The target is a DUF4296 domain-containing protein from a Bacteroidales bacterium.

Target sequence: MESKNRLVIVFFVVVTLLFSCNKKQKEIPAEIIQKDSMVNIIVDLHLADAILLNPLTQSKISDISSNRLYKTVLDKYNITRERFNKSIDYYAETPAVLDSIYDKVIEQLSLIESKGYNDSLQIK

Starting minibinder: SDYKRGARIFRAYTKALETLAREGNLEAIDEVFASFERAMREIFGGLAVGDLFLRMFRPLYERARREVEERR

The structures and binding effects described here may be plausible, but all are computed and none is measured.

Q: Could the binder mutation V49S weaken the interaction with the target?

A: Unlikely; it is predicted to strengthen it. On helix 3, Val49 rests against target His46 and Asp49. Serine keeps the backbone hydrogen bond to Asp49 and adds side-chain bonds to both, suggesting that this polar patch prefers a hydroxyl. V49S enters the working design.

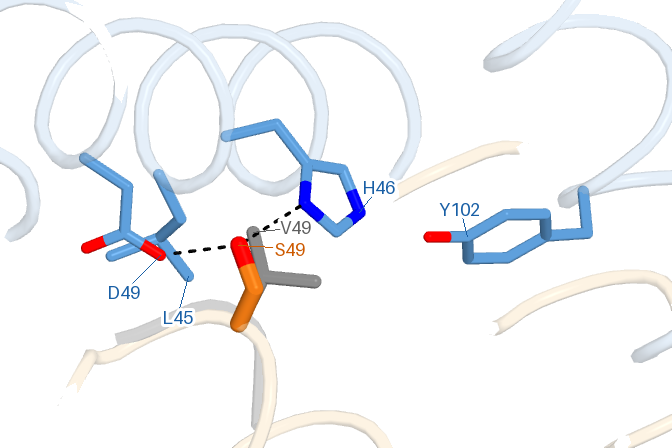
V49S with target Leu45, His46 and Asp49 (old side chain gray, new one orange, target residues blue). Each close-up shows one of several predicted models, with close polar atoms joined by dashes; the text follows the consensus of the predictions, so the two can differ.

Q: Is binding better after R11L, or not?

A: Not; the prediction is far worse. Arg11, on helix 1, forms salt bridges with target Asp99 and Asp103. Leucine hardly reaches either, and this acidic pair probably needs a long, positive partner.

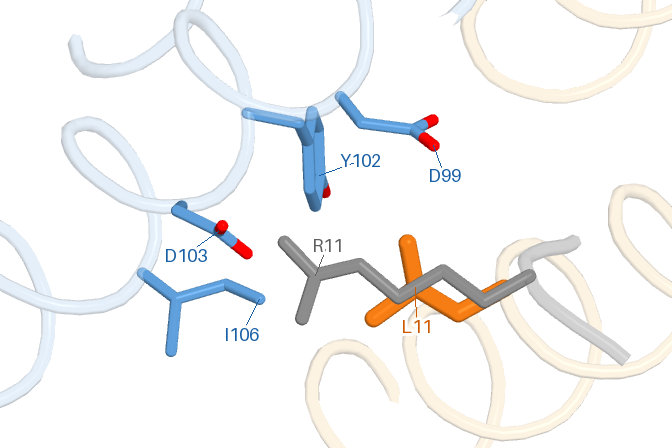
R11L beside target Asp99 and Asp103.

Q: Does the R63F variant bind more tightly or more loosely than the working design?

A: Much more loosely, as modelled. Arg63 on helix 3 donates a hydrogen bond to the backbone of target Glu93. Phenylalanine cannot, and finds no lasting contact. Binder Arg55 also loses its bonds to target Asn85, which may add to the cost.

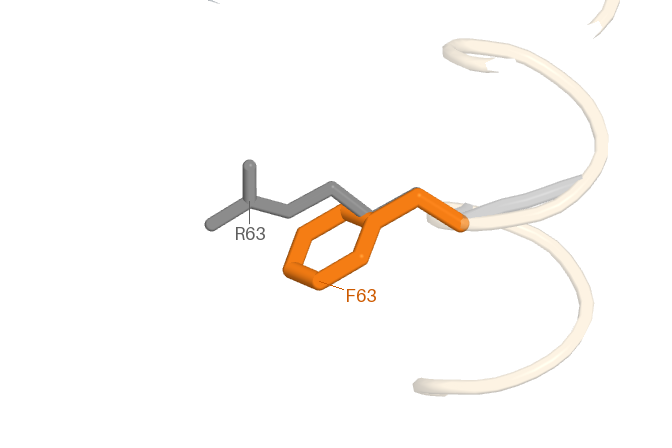
R63F, with the old binder laid onto the new pose.

Q: Would you keep A48D or drop it?

A: Drop it; predicted binding suffers badly. Like the alanine at this helix 3 position, aspartate touches target Tyr70 and bonds through its backbone to target Asp49. But it also brings a negative charge close to Asp49, so repulsion is the likely problem.

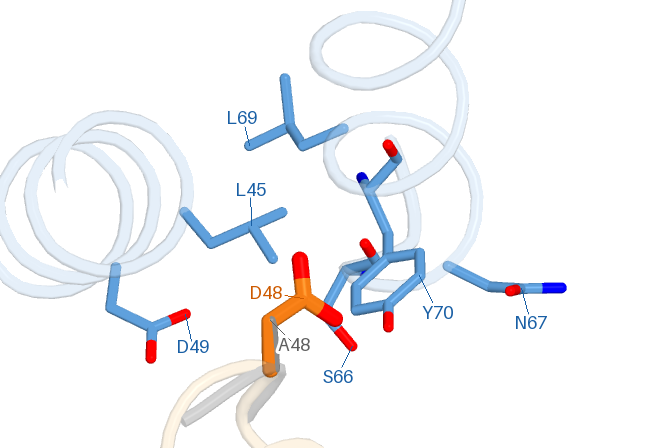
A48D among target Asp49, Ser66 and Tyr70.

Q: Where does Y3W+A48N+L52V+F53V belong: stronger binder, weaker binder, or no change?

A: A much weaker binder, by prediction. On helix 1, Trp3 trades target His46 and Glu113 for Ile106 and Ser110. Asn48 bonds to target Ser66 but lets go of Asp49. The smaller valines reach less surface, with Val52 losing target Ile42 and Leu45, and Val53 losing His46. No single mutation can be blamed.

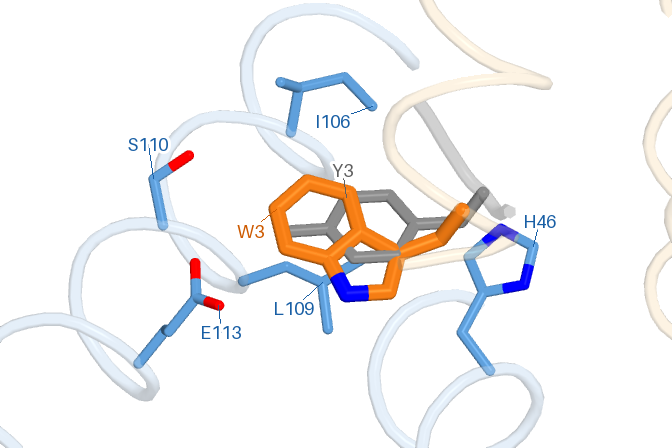
Y3W with target Ile106, Leu109 and Ser110.

Q: Could Y3H weaken the interaction?

A: Yes, it is expected to weaken it greatly. Histidine still lies against target His46 and Leu109 but lacks tyrosine's hydrogen bond to Glu113. A smaller, more polar ring may offer too little to make up for that loss.

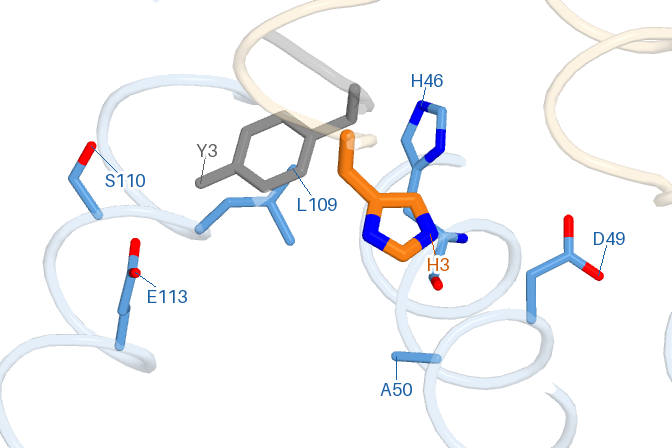
Y3H near target His46, Leu109 and Glu113.

Q: Is binding better after S49K, or not?

A: Not; it is computed to be far worse. Ser49 hydrogen-bonds to target His46 and Asp49, whereas the lysine variant cannot be placed reliably. Lysine may be too long for the site, but there are no dependable contacts to show it.

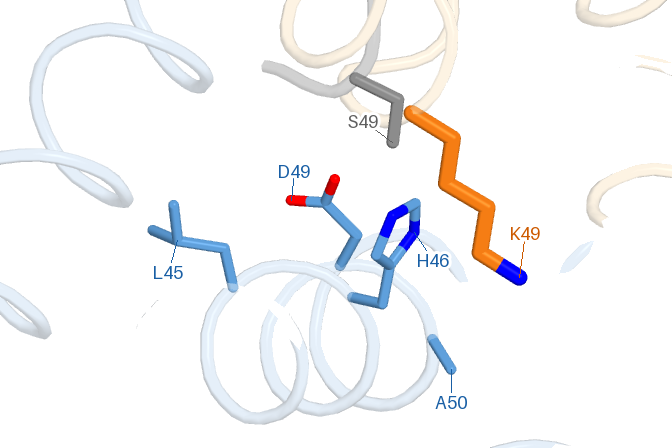
S49K with target His46 and Asp49.

Q: Would you tell me whether A48V makes binding tighter or looser?

A: Tighter, in the prediction. Valine gives up alanine's backbone bond to target Ser66 but keeps the one to Asp49, and nestles against Leu45 and Ser66 as well as Tyr70. Binder Leu52 also reaches target His46. The added packing plausibly explains the gain, and A48V joins V49S in the working design.

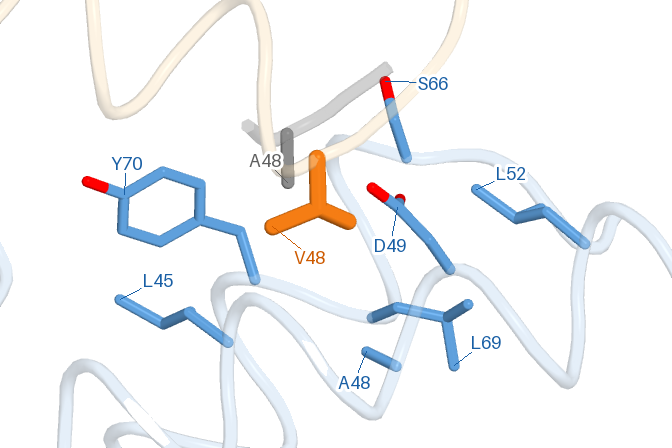
A48V among target Leu45, Asp49, Ser66 and Tyr70.

Q: Would you keep Y3N+V48A+F53L+L60I or drop it?

A: Drop it; modelled binding falls sharply. Asn3 gains a hydrogen bond to target His46 but loses Ile106 and Glu113. On helix 3, binder Ala48 surrenders target Leu45, Leu53 leaves target His46, and Ile60 only grazes target Ala92 and Leu98. Thinner packing probably hurts, though this step cannot apportion the damage.

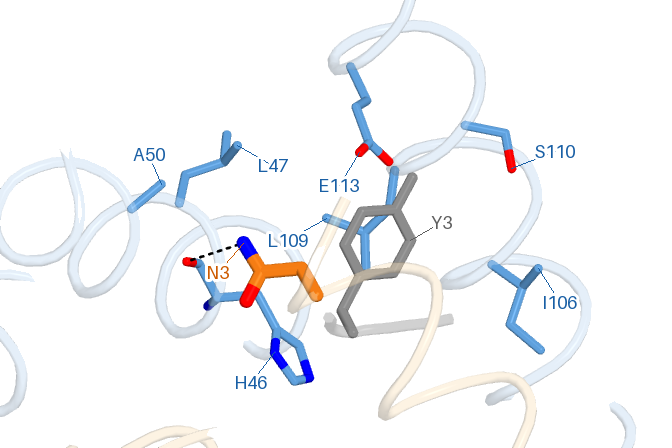
Y3N with target His46, Ile106, Leu109 and Glu113.

Q: Which bin fits Y3W+V48P+E62K+E67L: stronger, weaker, or no change?

A: Stronger, as computed. Trp3 covers target His46, Ile106 and Leu109 without tyrosine's hydrogen bonds. Proline, which has no backbone NH, loses valine's bond to target Asp49 and settles against target Ala48 and Leu52. Lys62 and Leu67, on helix 3, make no stable target contact, and neither do the glutamates they replace.

Elsewhere, binder Gly46 gains a backbone bond to target Ser66, binder Asp51 a salt bridge to target Arg81, and binder Arg11 a contact with target Ile106. This step credits only the combination, and all four mutations enter the working design.

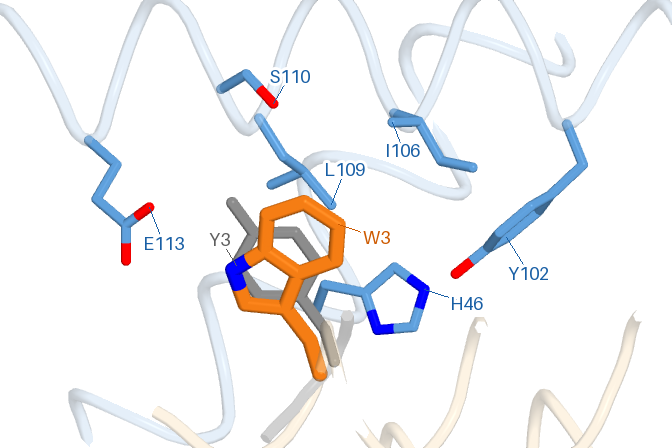
Y3W with target His46, Ile106 and Leu109.

Q: Could P48R weaken the interaction?

A: Yes, a large loss is predicted. Arginine leans on target Tyr70, abandoning proline's contacts with target Ala48 and Leu52, and the bond from binder Gly46 to target Ser66 disappears. A long, charged side chain seems ill suited to this small nonpolar patch.

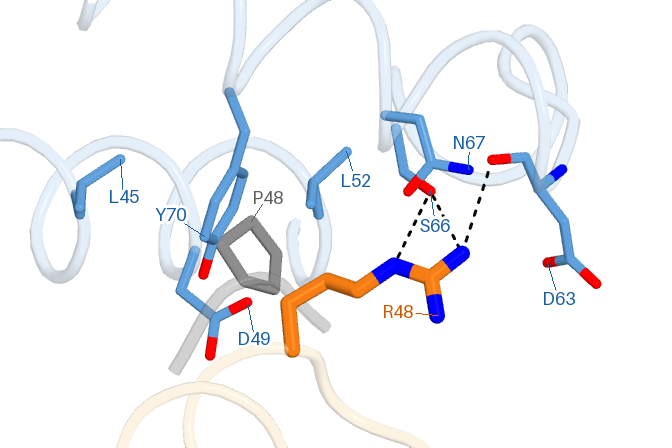
P48R near target Leu52, Ser66 and Tyr70.

Q: Is binding better after K4R, or not?

A: Not; it is modelled as much worse. Lys4 on helix 1 forms a salt bridge with target Glu113. Arginine merely touches that residue, and the binder adopts a different pose. The contacts do not explain why so conservative a mutation changes so much.

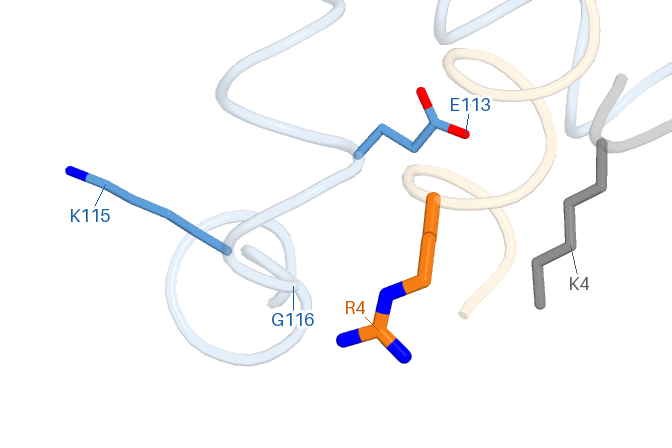
K4R near target Glu113, with the old binder laid onto the new pose.

Q: Does P48V hold the target more tightly or more loosely than the working design?

A: Far more loosely, by prediction. The binder shifts, and valine bonds through its backbone to target Arg81 instead of touching target Ala48 and Leu52. Binder Arg11 loses target Asp99 and Ile106, and binder Gly46 loses target Ser66. Valine beats alanine in the earlier design, but in this one proline's rigid ring may be what keeps the neighboring loop in position.

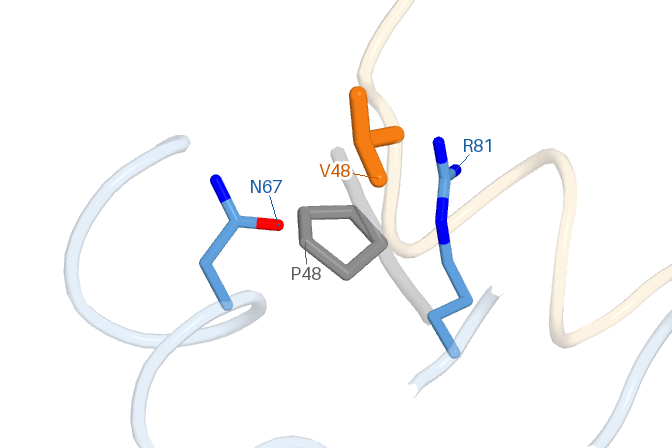
P48V near target Asn67 and Arg81, with the old binder laid onto the new pose.

Q: Would you keep W3Y+A7Q+F53L+R55K or drop it?

A: Drop it; binding is expected to suffer heavily. On helix 1, Tyr3 regains its bond to target Glu113 and Gln7 adds target Ile106. On helix 3, however, Leu53 loses target His46. Lys55 forfeits arginine's hydrogen bonds to target Asn85, packing with Ile88 and salt bridge to Asp89, and sits near the like-charged Arg81. That lost network is a plausible cause, though it is not tested alone.

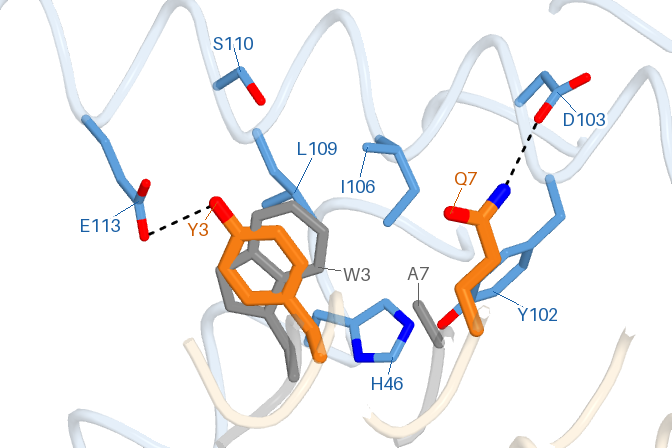
W3Y+A7Q with target Tyr102, Ile106 and Glu113.

Q: How would you sort D51W: stronger, weaker, or no change?

A: Essentially no predicted change. On helix 3, tryptophan keeps aspartate's contact with target Tyr70 and exchanges the salt bridge to Arg81 for packing against Asn67. The effects may roughly cancel. The working design retains Asp51.

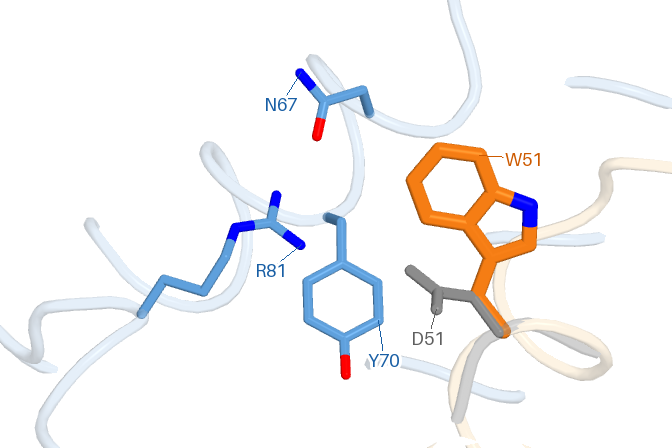
D51W among target Asn67, Tyr70 and Arg81.

Q: Could F53Y weaken the interaction?

A: Unlikely; computed binding stays similar. The ring still meets target His46 and Tyr102, and the new hydroxyl bonds to Tyr102. Losses elsewhere, including binder Gly46's bond to target Ser66, may offset that gain. Phe53 stays.

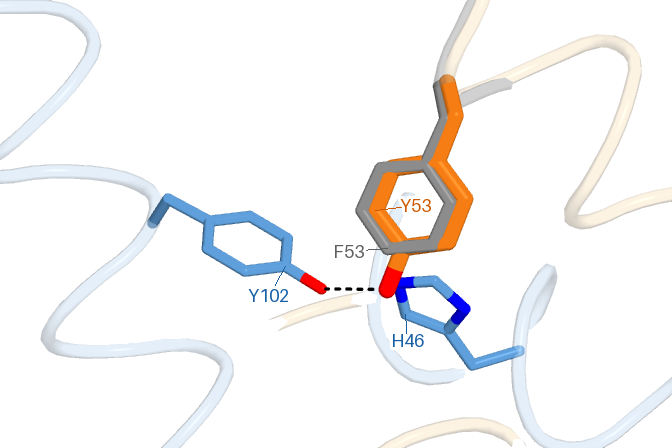
F53Y with target His46 and Tyr102.

Q: Is binding better after S49A, or not?

A: Not; it is predicted to be far worse. Alanine preserves the backbone bond to target Asp49 but loses the side-chain bonds to His46 and Asp49. Since valine also trails serine, the hydroxyl appears to matter beyond small size alone.

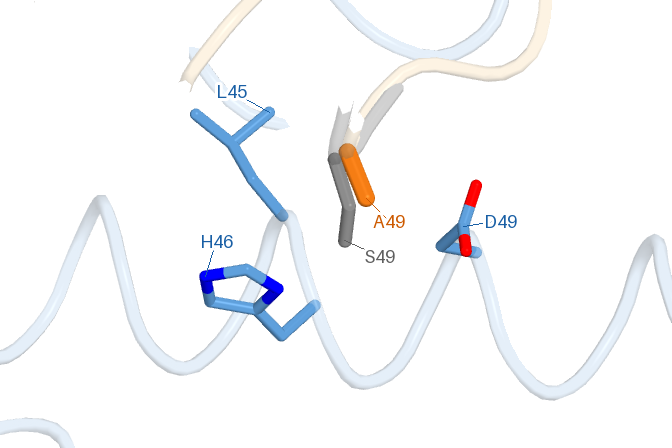
S49A beside target Leu45, His46 and Asp49.

The best design overall is V49S+Y3W+A48P+E62K+E67L, which is predicted to bind far better than the start.

Final sequence: SDWKRGARIFRAYTKALETLAREGNLEAIDEVFASFERAMREIFGGLPSGDLFLRMFRPLYKRARRLVEERR

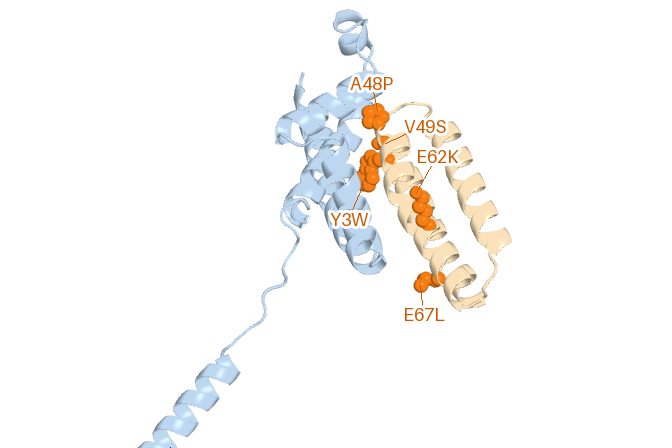
The final complex, with the target pale blue, the binder pale orange and side chains that differ from the start as orange spheres.

On binder helix 1, the predictions favor a large aromatic residue at position 3 against target His46 and Leu109, Lys4 opposite target Glu113, and Arg11 bridging target Asp99 and Asp103. On helix 3, they favor a compact nonpolar residue at 48, proline in the final context, followed by Ser49 bonding to target His46 and Asp49. Position 53 accepts phenylalanine or tyrosine against target Tyr102, and Arg63 reaches the backbone of target Glu93. Binder Leu52 and Leu60 supply nonpolar packing and Arg55 engages target Asn85 and Asp89, though these three are changed only in combinations. Position 51 tolerates either aspartate or tryptophan.

The predictions disfavor charge at binder position 48, losing the hydroxyl at 49, a small polar residue at 3, arginine at 4, and nonpolar replacements for Arg11 or Arg63.